The surface this nanobody covers is a stretch of β-sheet, with neighbouring loops and the end of a helix, on the toxin component of a bacterial toxin-antitoxin system. All structures and binding effects here are model predictions, not experimental findings.

Target: MEFEFDSNKSAINKTKHGIDFIEAQKLWTDVNRIEISARTEDEARFLVIAKIADKHWSGVITYRNDKIRIISVRRSRNEEVKIYES

Starting nanobody: QVQLVESGGGLVQAGDSLRLACAASGIELRAYAIGWFRQAPGKEREYIARISFDGGDTYYADSVKGRYTISRDNAKNTAYLQMNSLKPEDTANYYCAATKIFSSRGGEEIYEYWGQGTQVTVSS

Modelled complex:
């Protein structure tokens, strides 16, 4: 499993949400993670809901050239936690 | 209109192989996770395999693990199920289905689109 991301966006994400895109790769170690396709016409985007330790995180990603491109990551909203725990 | 059309079923002998295809129209399959299900006469539908959006993750039911391989070709808008070492117990109607959710816990209830099925009959 290979990842890619914009390093400037990763740093901004750390400042804003408390996680950078290197740390966010741990979401893929959660065997209970949920991936949800977003409606797209140009580029398919996916919401990934997963846990790191006891915290729920939601990431926006796309798939490019056999890589996972991480676009943004934040703490999960209540409705996203409900989807994960249902 | 969205359609999933299964093909490649038929009558084969025990030990033979078959490859099923699931051709999609009206949607871009790359935005969907794909599952394969089967239903033998008088039995409940069985979830046998699933594959993630890019094909990077797969799951198999114990009943088919090691004998079946799920795959996808997003450029051809098609998913596949390779079935090897077929047994009479594999006789069933086989369905492909598509969902916007990929999860270890979802069952048939998360699947939005379904094919009409293709019959596989394995004689002893």

Numbering is sequential along each chain, with no antibody scheme. In the starting model, K100 and F102 of the binder's CDR3 make backbone hydrogen bonds with the target strand at S37 and E35, and CDR2 lies alongside. Every swap is in the binder, and each mutant is compared with the parent, the best design so far.

How is S104Y expected to affect binding relative to the parent?

Prediction: It probably underperforms the parent. The CDR3 serine hydrogen-bonds to the backbone of target V31, whereas tyrosine only grazes target V31 and R33. The large ring seems a poor fit for this loop.

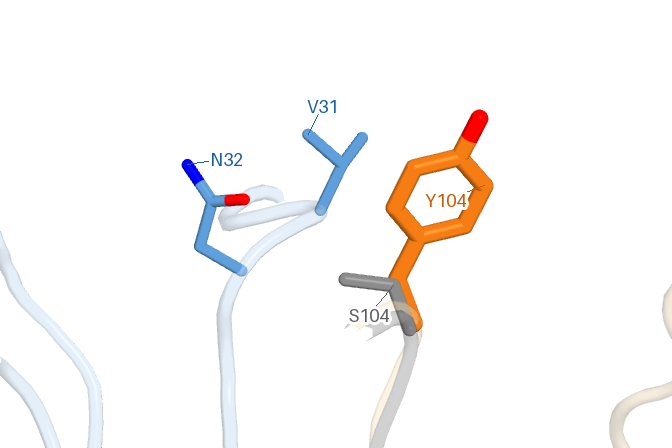
S104Y near target V31 and N32, with the old side chain gray, the new one orange and target residues blue. Each close-up shows one of several predicted models, with close polar atoms joined by dashes; the text follows the consensus of the predictions, so the two can differ.

Does I101D give better predicted affinity than the parent has?

Prediction: No, far poorer. I101, in CDR3, only brushes target I34, E35 and I36, yet the mutant cannot be placed reliably. Those light contacts explain little, though a negative charge may be costly beside a partly hydrophobic, partly acidic strand.

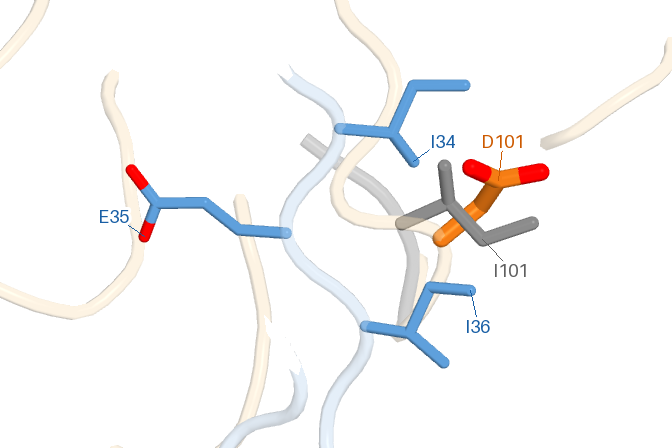
I101D overlaid on the parent's pose, with target I34, E35 and I36.

Imagine a mutant differing from the parent only by F102I. How would its predicted affinity compare?

Prediction: Roughly unchanged, so the parent stays. Isoleucine gives up the ring's packing against target E35 but keeps the backbone hydrogen bond to it. An aromatic ring appears dispensable here.

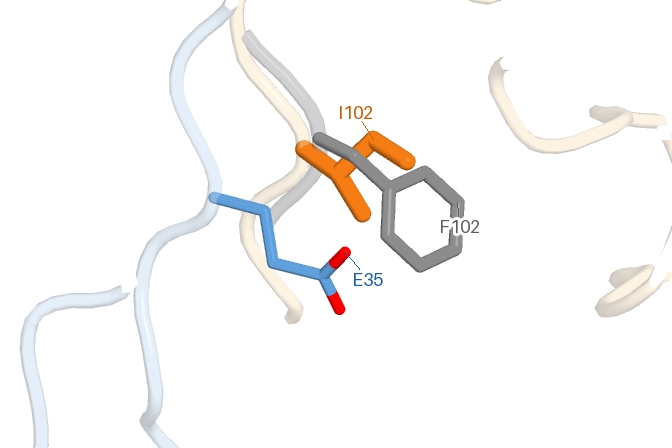
F102I beside target E35.

True or false: with F53K and F102G, predicted binding falls short of the parent's.

Prediction: True, by a wide margin. In the parent, CDR2's F53 rests against target E35, S37, F46 and Y63, and F102 against target E35. The mutant has no dependable binding geometry. Lysine puts a charge on an aromatic patch and glycine may loosen CDR3, but their effects cannot be separated.

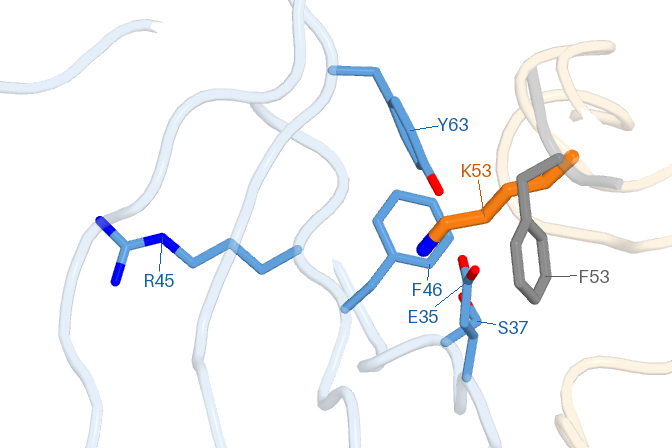
F53K overlaid on the parent's pose, with target E35, S37, F46 and Y63.

How should D57L fare against the parent?

Prediction: It probably underperforms badly. D57, in CDR2, forms a salt bridge with target R33 while lying near the similarly charged target E35. Leucine contacts target M1 instead, and binder S103 settles against target I34. These gains apparently cannot replace the ion pair.

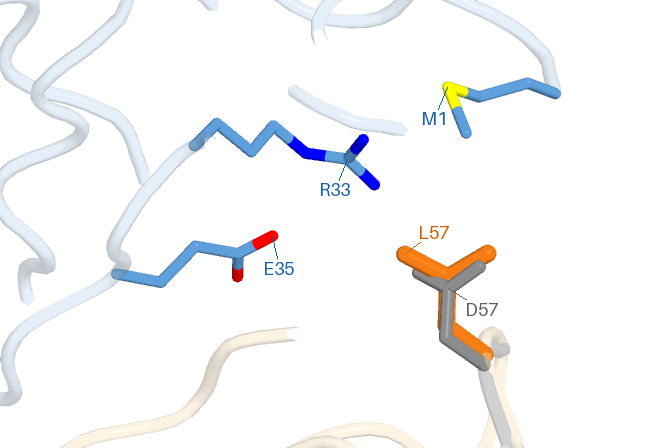
D57L with target M1, R33 and E35.

Does R105M improve on the parent's predicted affinity?

Prediction: No, affinity is far poorer. This CDR3 arginine hydrogen-bonds to the backbone of target Y84, at the helix end. Methionine is long but has neither a charge nor a side-chain donor, which may be why the model finds no convincing complex.

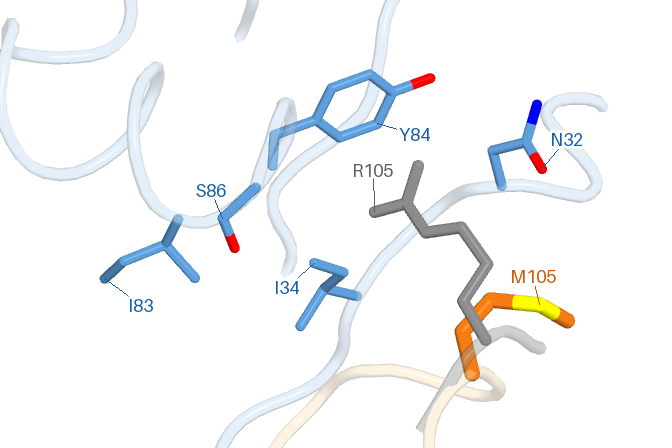
R105M overlaid on the parent's pose, with target N32, I83, Y84 and S86.

Suppose the parent acquires A31Q and F53D. How would predicted affinity compare?

Prediction: Much lower. The parent's A31, in CDR1, hydrogen-bonds through its backbone to target S37, and F53 covers the patch around target F46. The mutant's placement is uncertain. Aspartate in place of a ring near target E35 is a plausible cause, but glutamine may contribute.

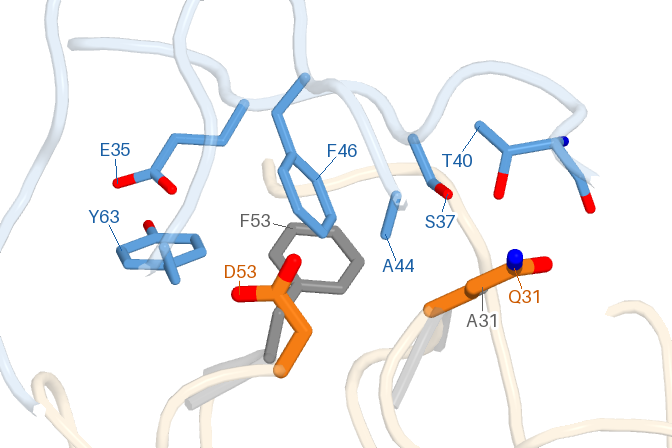
A31Q and F53D overlaid on the parent's pose, with target E35, S37, F46 and Y63.

True or false: with F102H, the binder is expected to bind less well than the parent.

Prediction: True, far less well. Histidine could in principle keep the backbone bond to target E35, yet no reliable complex emerges. Since isoleucine is tolerated, the position seems to need hydrophobicity more than a ring.

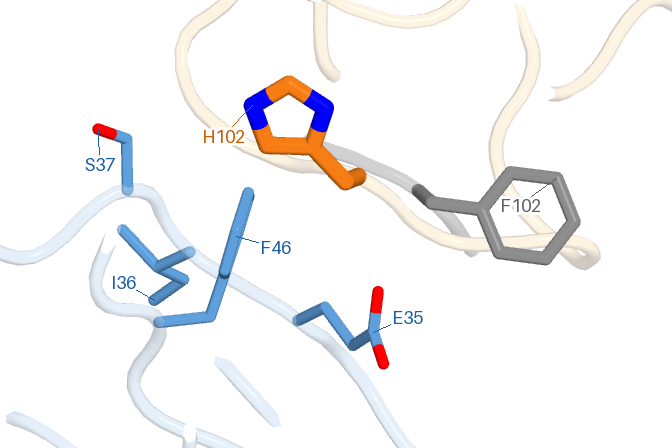
F102H with target E35, I36, S37 and F46.

How are F53I and K100D together expected to affect binding?

Prediction: The mutant probably falls far below the parent, and its position on the target is unresolved. Binder K100 lies against target S37 and near target R39, so aspartate might seem to relieve repulsion. It is also shorter, however, and isoleucine removes the ring from target F46. Either swap could be responsible.

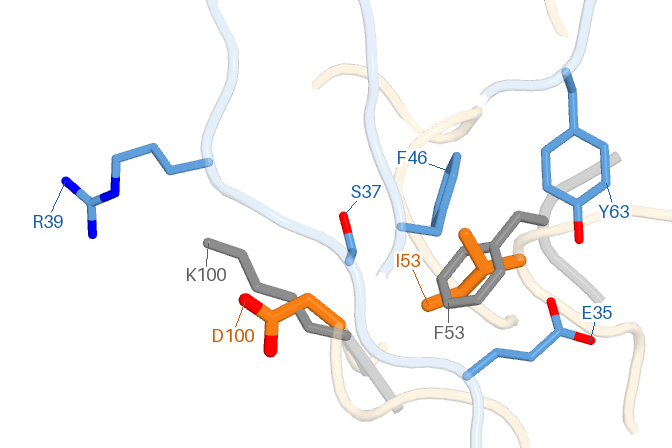
F53I and K100D overlaid on the parent's pose, with target S37, R39, F46 and Y63.

Do D57R and F102L give better predicted affinity than the parent has?

Prediction: No, about equal, and neither is kept. Arginine reverses the aspartate's relationships, forming a salt bridge with target E35 while sitting near the positive target R33. It also hydrogen-bonds to target Y63. L102 preserves both backbone bond and packing at target E35. Position 57 may accept either charge because the target offers a partner for each.

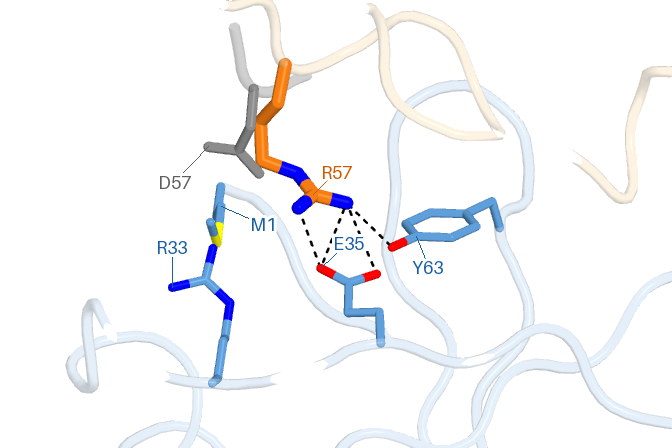
D57R with target R33, E35 and Y63.

Imagine changing only S104P. How would predicted affinity compare with the parent's?

Prediction: Higher, and this mutant becomes the parent. The hydrogen bond to target V31 goes, but proline nestles against target N32 and binder S103 meets target I34. A compact ring that stiffens CDR3 may fit where tyrosine does not, and the serine's bond looks expendable.

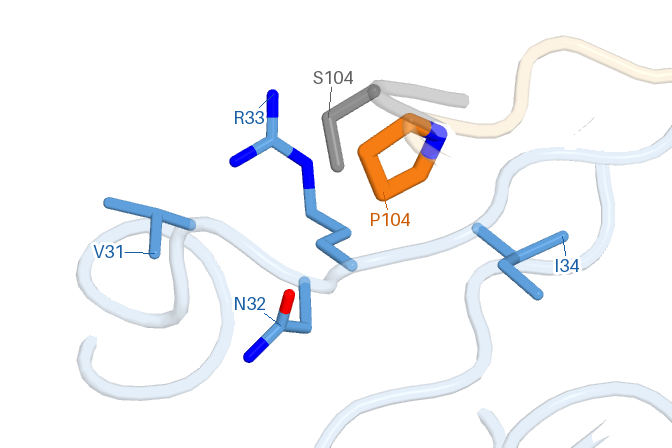
S104P with target V31, N32, R33 and I34.

True or false: with F53Y and I101L, predicted binding is weaker than the parent's.

Prediction: True, much weaker. Both swaps are conservative, yet the model cannot settle on a complex. In this parent F53 touches target E35, S37 and F46, while I101 skims the target strand. An added hydroxyl or altered branching could upset a close fit, but the contacts do not say which.

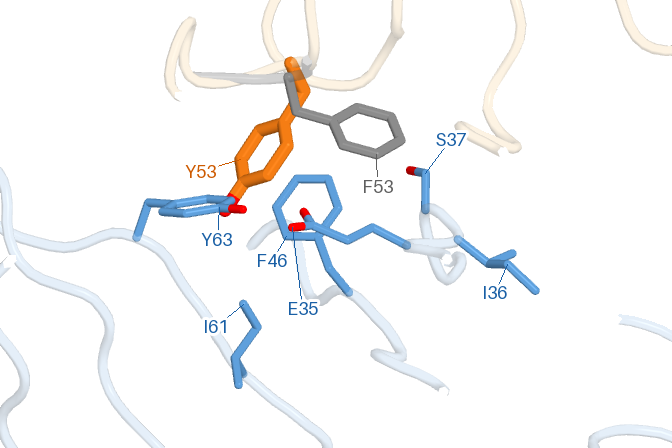
F53Y overlaid on the parent's pose, with target E35, S37, F46 and Y63.

How should S52N perform against the parent?

Prediction: It probably outperforms the parent, and it is carried forward. The CDR2 serine has no consistent target contact, whereas the longer asparagine hydrogen-bonds to target E35. Binder F102 also gains packing there, while S103 loses its contact with target I34. A neutral donor plausibly suits the carboxylate.

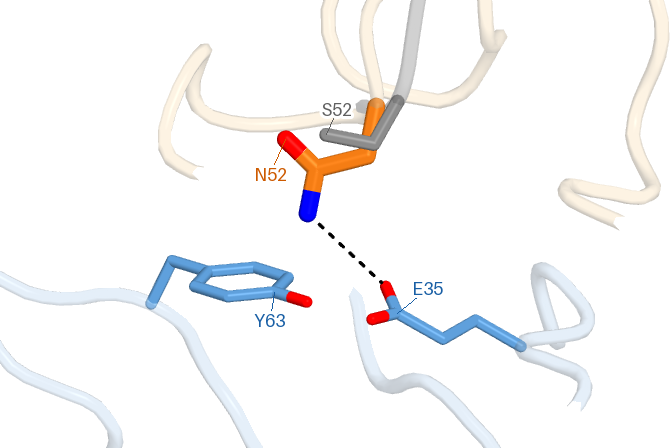
S52N with target E35 and Y63.

Do D54S and Y59W improve on the parent's predicted affinity?

Prediction: Yes, and both CDR2 swaps are kept. S54 lies against target Y63 as the aspartate did, and neither residue at 59 holds a lasting target contact. Binder N52 gains a hydrogen bond to target Y63, suggesting an indirect adjustment of the loop that cannot be credited to either swap alone.

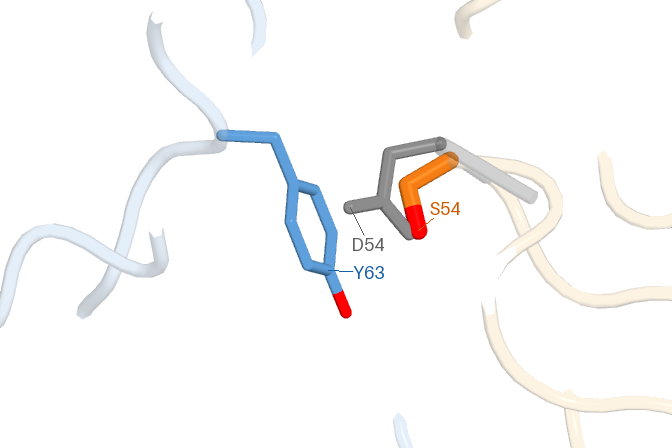
D54S beside target Y63.

Suppose the parent acquires K100R and F102W. How would predicted affinity compare?

Prediction: Lower. Both positions retain their backbone bonds and packing, and arginine adds hydrogen bonds to target S37 and the backbone of target A38. However, binder N52 loses its bonds to target E35 and Y63. Extra bulk in CDR3 may disturb CDR2, though neither swap is tested alone.

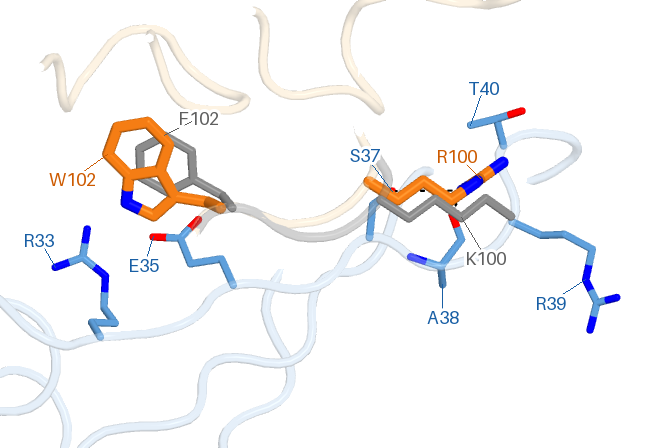
K100R and F102W with target E35, S37, A38 and R39.

True or false: with R105K, the binder is expected to bind less well than the parent.

Prediction: False; it binds about as well, and the parent stays. Here R105 hydrogen-bonds to target N32 and the backbone of target Y84 and S86. Lysine keeps only the Y84 bond. Given the methionine result, a positively charged donor seems to matter more than arginine's wider network.

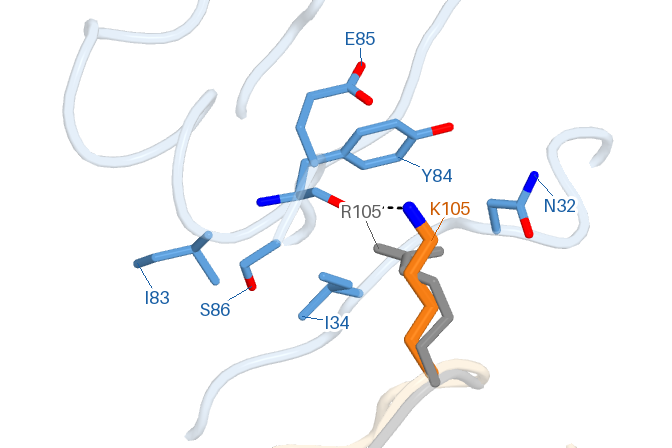
R105K with target N32, Y84 and S86.

How is F53L expected to affect binding relative to the parent?

Prediction: It probably underperforms by a wide margin. Leucine still touches target S37 and F46 but loses target E35, and binder N52 loses its bond to target Y63. New packing between binder I101 and target I36 does not compensate. Hydrophobicity alone seems insufficient here, and phenylalanine's flat shape probably matters.

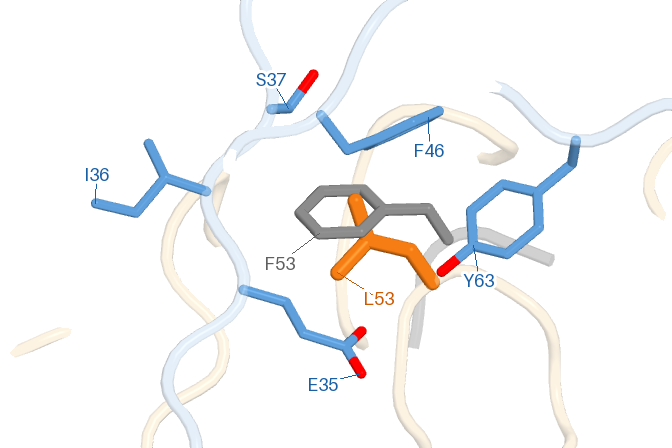
F53L with target E35, S37, F46 and Y63.

Does R30K give better predicted affinity than the parent has?

Prediction: No, about equal, so arginine stays. This CDR1 residue lightly touches target D42, A44 and F46, and lysine brushes only F46. A swap that preserves charge at the rim apparently changes little.

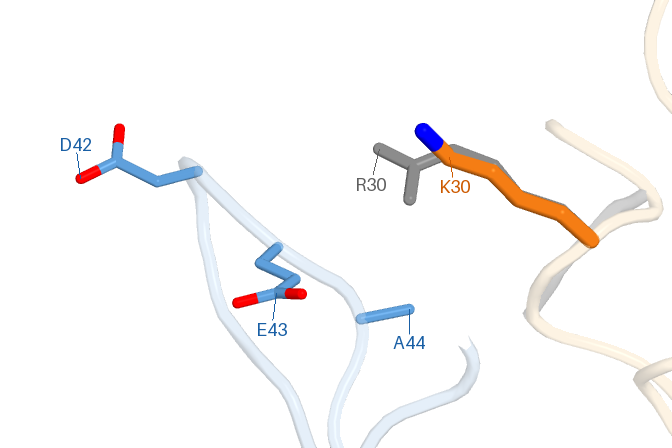
R30K with target D42, E43 and A44.

The best design overall carries S52N, D54S, Y59W and S104P. It has a confidently modelled interface and is predicted to bind far better than the starting nanobody.

Final nanobody: QVQLVESGGGLVQAGDSLRLACAASGIELRAYAIGWFRQAPGKEREYIARINFSGGDTWYADSVKGRYTISRDNAKNTAYLQMNSLKPEDTANYYCAATKIFSPRGGEEIYEYWGQGTQVTVSS

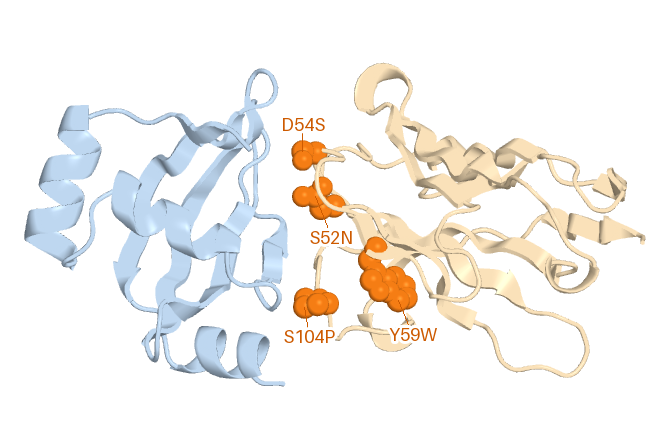
The final complex, with the target pale blue, the binder pale orange and side chains that differ from the start as orange spheres.

The predictions favor a binder whose CDR3 pairs with the target strand through the backbone of positions 100 and 102, with A31 also bonding to target S37. Position 102 suits phenylalanine or isoleucine, and probably leucine, but not histidine. Lysine at 100 and isoleucine at 101 are the safest choices, and aspartate at 101 is to be avoided. Position 104 favors proline against target N32 over serine or bulky tyrosine, and 105 needs arginine or lysine toward target Y84 rather than methionine.

In CDR2, the predictions favor phenylalanine at 53 against target F46: every mutant that replaces it fares far worse, although only leucine is tested alone. They also favor asparagine at 52 to bond with target E35 and Y63, S54 and W59 as a pair, and a charged residue rather than leucine at 57, beside target R33 and E35. Added bulk that gains contacts in one loop while costing them in another is best avoided.